Designing a nanobody against an ACT domain-containing protein

A protein surface that mixes greasy and charged side chains poses a chemical dilemma. Covering its nonpolar groups is favorable, but stripping water from nearby polar groups is costly unless the binder supplies new partners. The site considered here, formed mainly by strands and loops of an ACT domain-containing protein from Actinomycetota, is such a surface. The binder is a 126-residue nanobody.

Target sequence (possibly one domain of the protein): MPVQQLTVFLENQTGRLAEVTRILKEADINLKGFSTTEARDYGILRLIVSNTETARMKLKEAGFTTHIADAICIKVEDKPGELYKILELLAGEKINIDYIYVIADTRLVLSVSDIEKTESILKKNGAALC

Starting nanobody: DVQLVESGGGLVQAGGSLRVSCAASGRTSDIVLTGWFRQAPGKEREFVAAIFPANDYSYYADSVKGRFTISRDSAKNTVYLQMNSLKPEDTAVYYCAAVAVSTSSNNNGEKITTYWGQGTQVTVSS

All structures and outcomes here are computed, with the effect of each change inferred from a predicted interface and never measured. Residues are numbered sequentially along each chain, not by an antibody convention. Every change is made in the binder, and each mutant is compared with the template, the best design so far.

At the start, binder residues V32, V101 and I112 surround target F9, while L33 and V99 lie against target Y42. The binder's CDR2 loop meets target E11 and D41, and its CDR3 loop reaches target T7, R46 and H67.

1. What T103K and E110L do together is sharply reduce predicted binding. In the template, both CDR3 residues hydrogen-bond to target H67, and E110 also bonds to target T7 and forms a salt bridge with target R46. Leucine can make none of these polar interactions, and lysine brings a positive charge where threonine offered a small hydroxyl. The mutant has no reliable pose, and the two effects cannot be separated here.

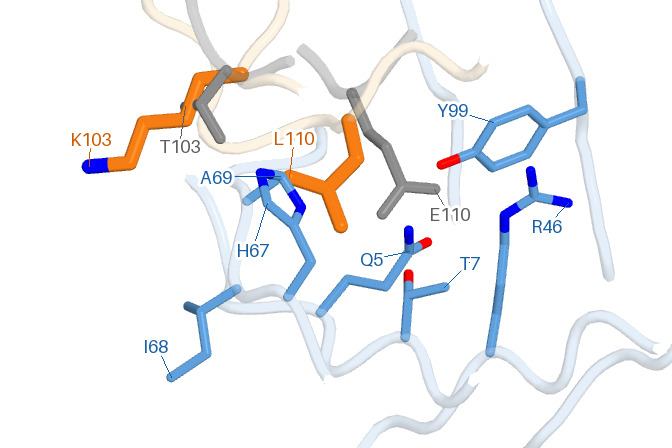
T103K and E110L laid onto the template's pose near target T7, R46 and H67, with old side chains gray, new ones orange and target residues blue. Each close-up shows one of several predicted models, with close polar atoms joined by dashes; a bond that most other predictions lack is treated as absent in the text.

2. The binder is altered by N55H and V101S, and its modelled grip is thereby greatly loosened. N55, in CDR2, hydrogen-bonds to target E11 and the backbone of target G63, while V101, in CDR3, rests against target F9 and H67. Histidine may not reproduce the amide's geometry, and serine offers little nonpolar surface. Either could explain why no convincing complex emerges.

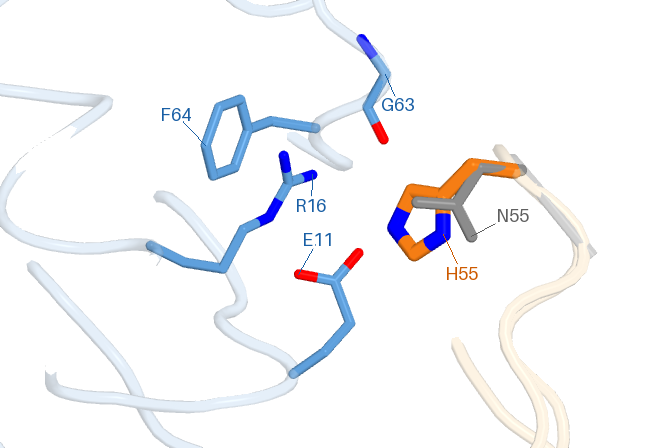
N55H laid onto the template's pose beside target E11 and G63.

3. Our model suggests that E110I severely hinders recognition of the target. This single change is enough to leave the binder without a dependable pose. Isoleucine cannot replace the carboxylate's bonds to target T7, H67 and R46, so the likely cost is a polar patch left without its partner.

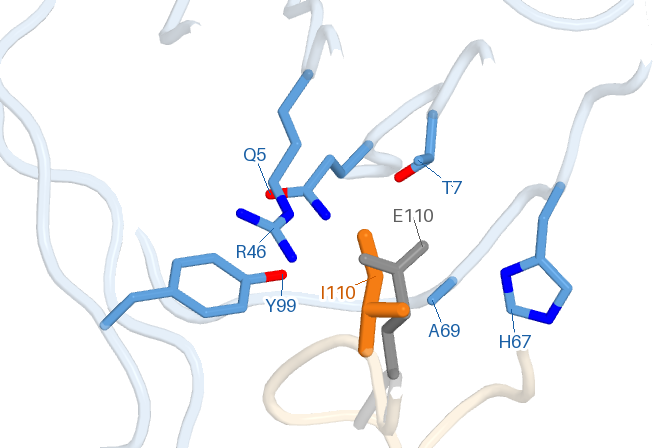
E110I laid onto the template's pose among target T7, R46 and H67.

4. With N108L and E110L, the binder is predicted to grip far worse, and its placement is again uncertain. N108, in CDR3, only grazes target I115, so it has little contact to lose. Removing the E110 carboxylate is the likelier cause, by analogy with mutant 3, although N108L is not tested alone.

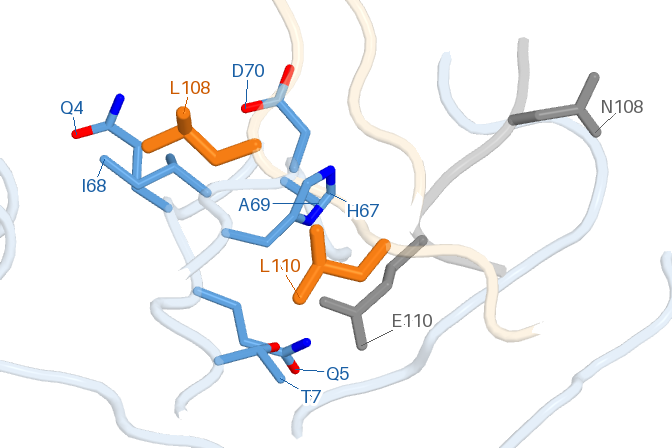
N108L and E110L laid onto the template's pose near target T7, H67 and D70.

5. The combined effect of Y59F and T103I is to reduce predicted binding. Y59, in CDR2, lies against target D41 and hydrogen-bonds to its backbone, whereas F59 rests on target E11 instead. I103 touches target H67 and A69 but lacks threonine's bond to H67. Each change deletes a hydroxyl, and the new packing apparently fails to repay the combined loss.

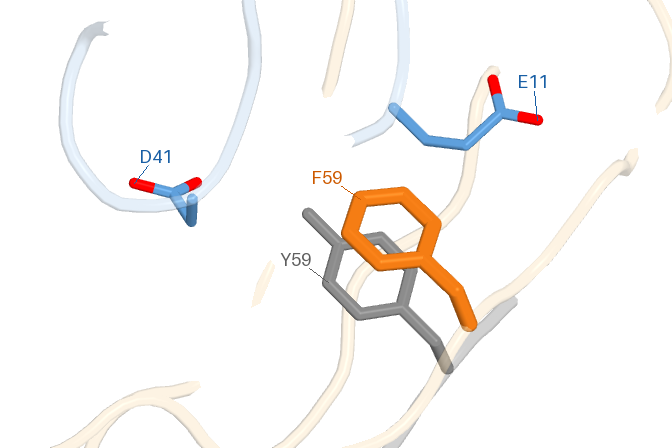
Y59F shown with target E11 and D41.

6. The binder is altered by L33F and F52L, which greatly loosen its computed grip. L33, in CDR1, contacts target Y42, and F52, in CDR2, covers target L10 and E11. The swap preserves overall composition but yields no trustworthy pose. Shape probably matters as well as hydrophobicity, though the fault could lie at either position.

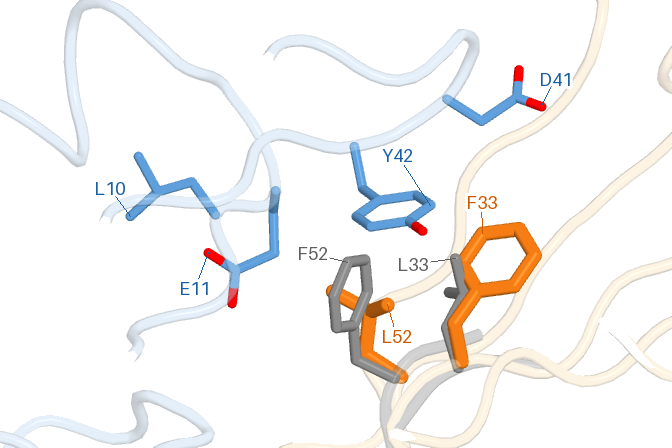
L33F and F52L laid onto the template's pose beside target L10, E11 and Y42.

7. Our model suggests that A54L enhances recognition of the target. In CDR2, alanine brushes target G63 and T65, while the longer leucine reaches toward target K60, F64 and T65. It may cover a little more surface at the rim, but these contacts are too light to explain the gain fully. This mutant becomes the template.

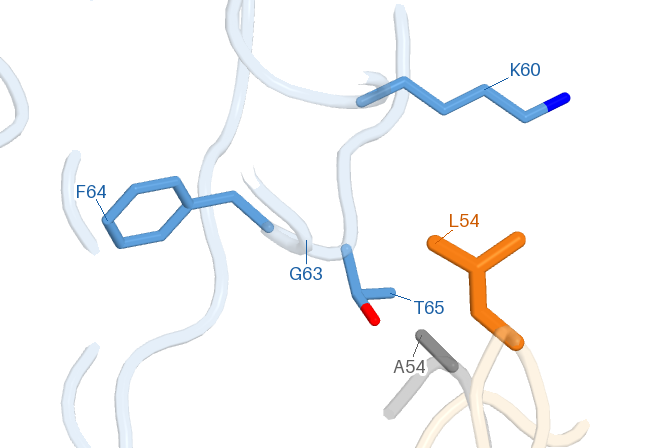
A54L shown with target K60, G63, F64 and T65.

8. With L33R and T34I, the binder is expected to grip better. R33 keeps leucine's contact with target Y42 and adds packing and a salt bridge with target D41. Arginine suits such a spot because its long stem can lie against a ring while its tip pairs with an acid. Nearby, binder Y59 moves its hydrogen bond from that aspartate's backbone to its side chain, and framework F37 loses touch with it. I34, like the threonine it replaces in CDR1, makes no steady target contact. The salt bridge is thus the plausible source of the gain, but neither change is isolated, and both enter the template.

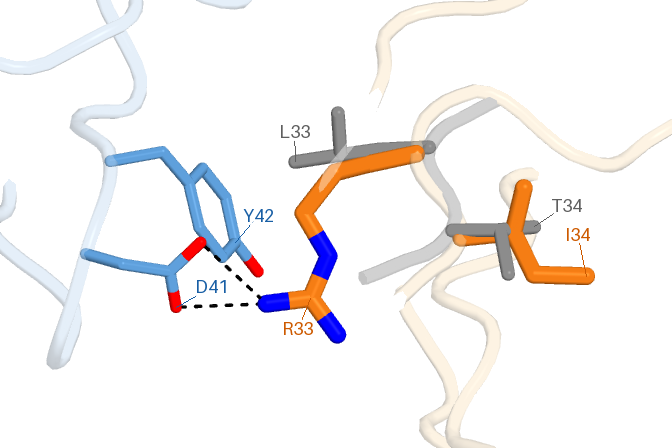
L33R and T34I shown with target D41 and Y42.

9. What R33K and V101L do is sharply reduce predicted binding, leaving no reliable pose. Both changes look conservative. Yet lysine lacks the reach and flat tip that arginine presents to target D41 and Y42, and leucine is larger than the valine fitted against target F9 and H67. Either mismatch might be responsible.

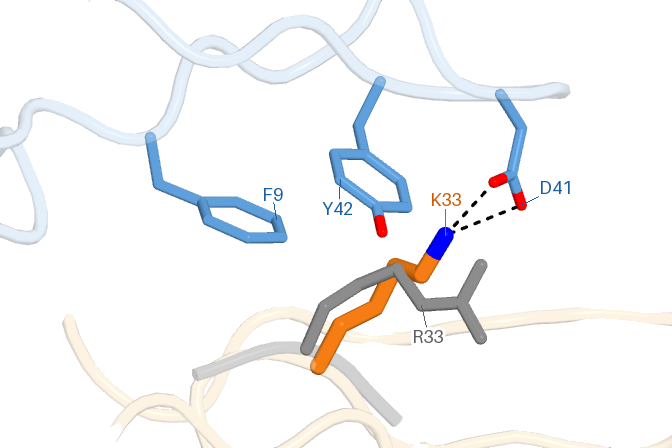
R33K shown with target F9, D41 and Y42.

10. The binder is altered by N108R, and its modelled grip is thereby tightened. N108 rests on target I115 in the current template. R108 instead lies against target D70, forming both a salt bridge and a backbone-to-backbone hydrogen bond with it. Pairing with this acid probably anchors CDR3. Elsewhere, binder F52 and Y57 gain contact with target Y42 and Q13, respectively, while E110 gives up hydrogen bonds to target Q5 and H67. The template now carries R108.

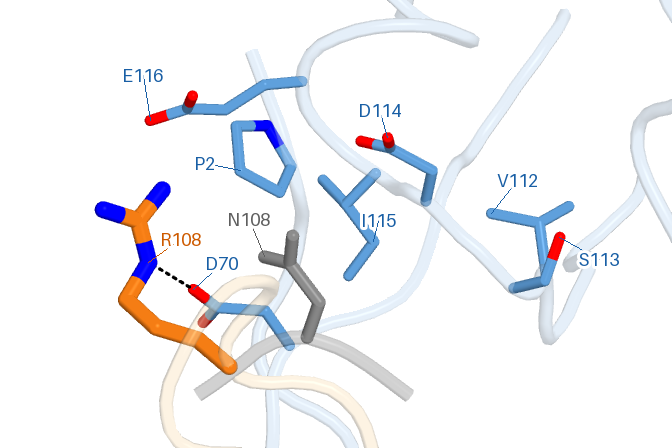
N108R shown with target D70 and I115.

11. Our model suggests that V101Q severely hinders recognition of the target. Glutamine still touches target H67 but loses valine's contact with target F9, and several CDR2 contacts rearrange. A compact, branched, nonpolar side chain seems best matched to this space. That reading also fits the serine and leucine mutants, although each carries a second change.

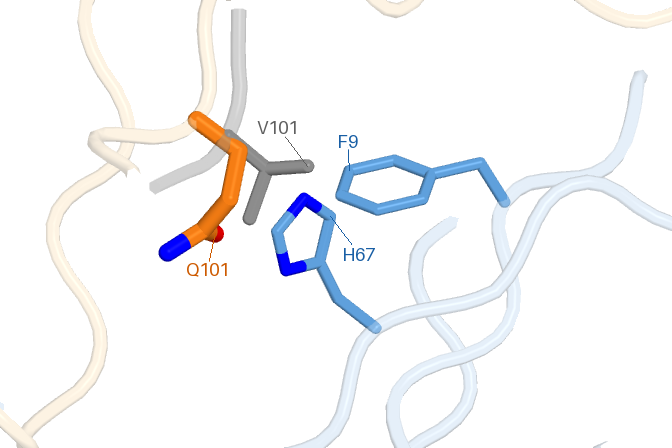
V101Q shown with target F9 and H67.

12. With N106D and N107G, both in CDR3, the binder is predicted to grip about the same. N106 has no steady contact, whereas D106 bonds to the backbone of target I115 but approaches the like charge of target D114. Glycine forfeits N107's contact with that aspartate and its bond to the backbone of target S113. Binder contacts with target H67 are also reshuffled. Gains and losses may cancel, and the template stands.

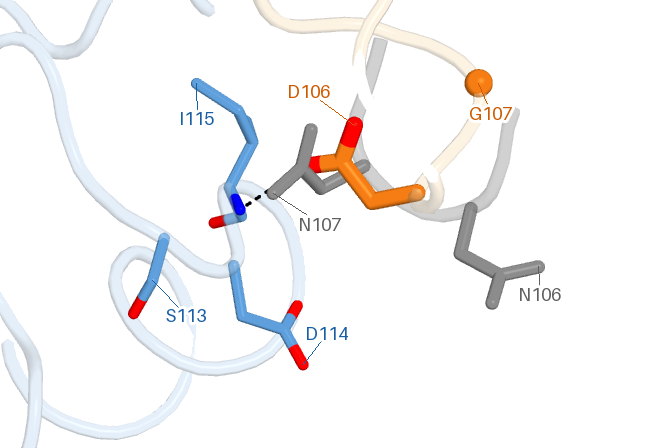
N106D and N107G near target S113, D114 and I115, with the template laid onto the mutant's pose.

13. The combined effect of L54I and E110K is a steep fall in predicted binding, with no credible pose. In this template, L54 sits against target F64 and T65, and isoleucine may fit there differently. E110 bonds to target T7 and Y99 and pairs with target R46, which lysine would be expected to repel. Charge reversal is the stronger suspect, consistent with every earlier loss of this glutamate.

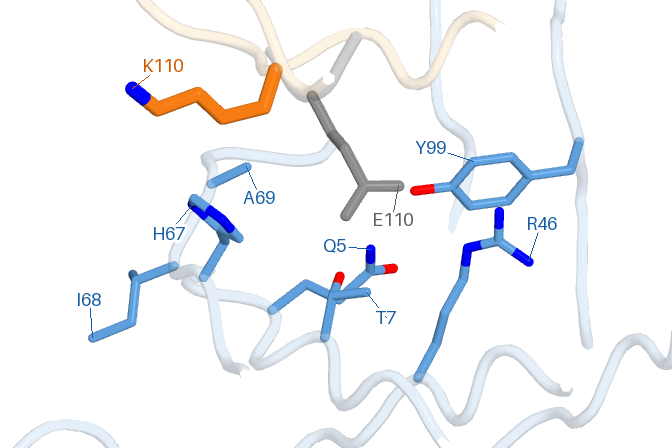
E110K shown with target T7, R46 and Y99.

14. The binder is altered by N106D alone, and its computed grip stays much as it was. Neither asparagine nor aspartate contacts the target steadily here, and the shifts elsewhere are small. The position appears exposed enough to tolerate a charge, but the change is not kept.

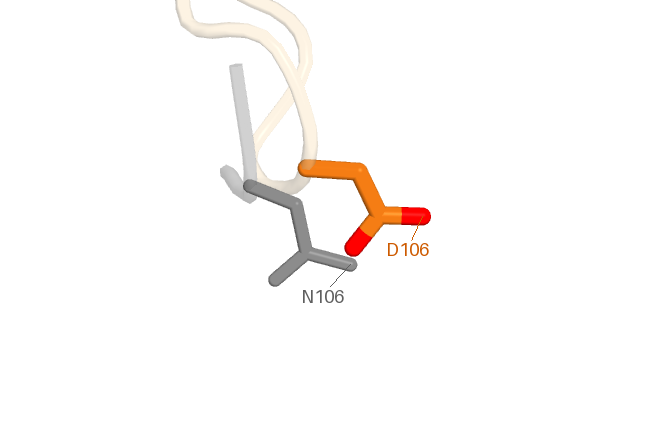
N106D, with no target residue close enough to be drawn.

15. Our model suggests that S105P with N106D hinders recognition of the target. Neither CDR3 position makes steady contact before or after, yet binder F52 loses touch with target L10 and Y42, and Y59 with target N12. Because N106D alone is neutral, proline is the likely cause. Its ring restricts the backbone and may disturb how the loop seats the binder.

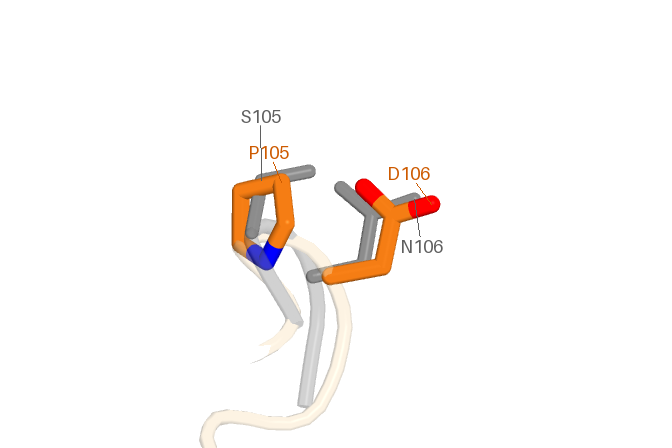
S105P and N106D, with no target residue close enough to be drawn.

16. With F52A and V101P, the binder is predicted to grip far worse. F52 spans target F9, L10, E11 and Y42, and alanine keeps none of these contacts. P101 retains target H67 but loses F9, and binder Y59 no longer bonds to target D41. Both changes withdraw packing from the same target phenylalanine, so they may share the blame.

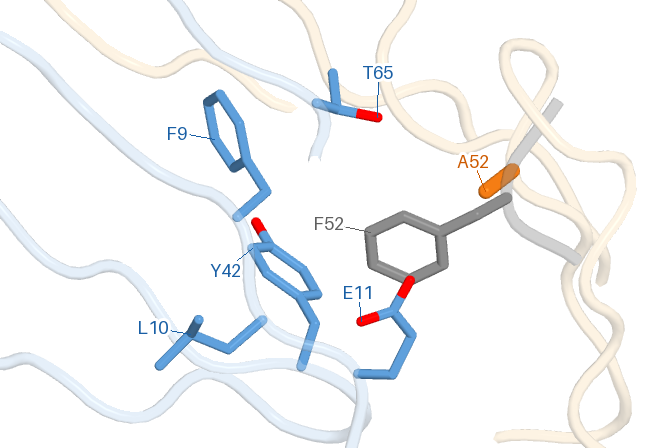
F52A shown with target F9, L10, E11 and Y42.

The best design is mutant 10, which carries L33R, T34I, A54L and N108R. Its interface is modelled with confidence, and it is predicted to bind far better than the starting nanobody.

Final nanobody: DVQLVESGGGLVQAGGSLRVSCAASGRTSDIVRIGWFRQAPGKEREFVAAIFPLNDYSYYADSVKGRFTISRDSAKNTVYLQMNSLKPEDTAVYYCAAVAVSTSSNNRGEKITTYWGQGTQVTVSS

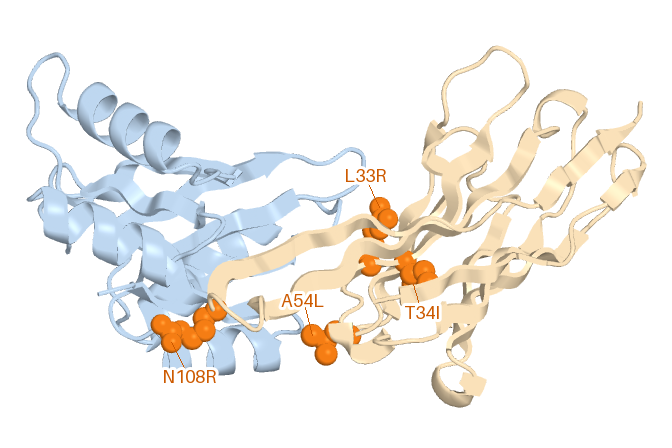
The final complex, with the target pale blue, the binder pale orange and side chains that differ from the start as orange spheres.

For this target, the predictions favor a closely fitted nonpolar center surrounded by matched polar groups. Target F9 is covered by binder V32, F52, V101 and I112, with a compact valine preferred at 101 and, less certainly, an aromatic ring at 52. Binder position 110 needs an acid facing target R46 and T7. Arginine at binder 108 suits target D70, and arginine at 33 appears to suit target D41 and Y42. Leucine at binder 54 helps at the rim, and the hydrogen-bonding side chains of binder N55, Y59 and T103 seem worth keeping. The predictions argue against a nonpolar or positive residue at binder 110, a long polar one at 101, proline at 105, and trading established hydrogen bonds for extra hydrophobic surface.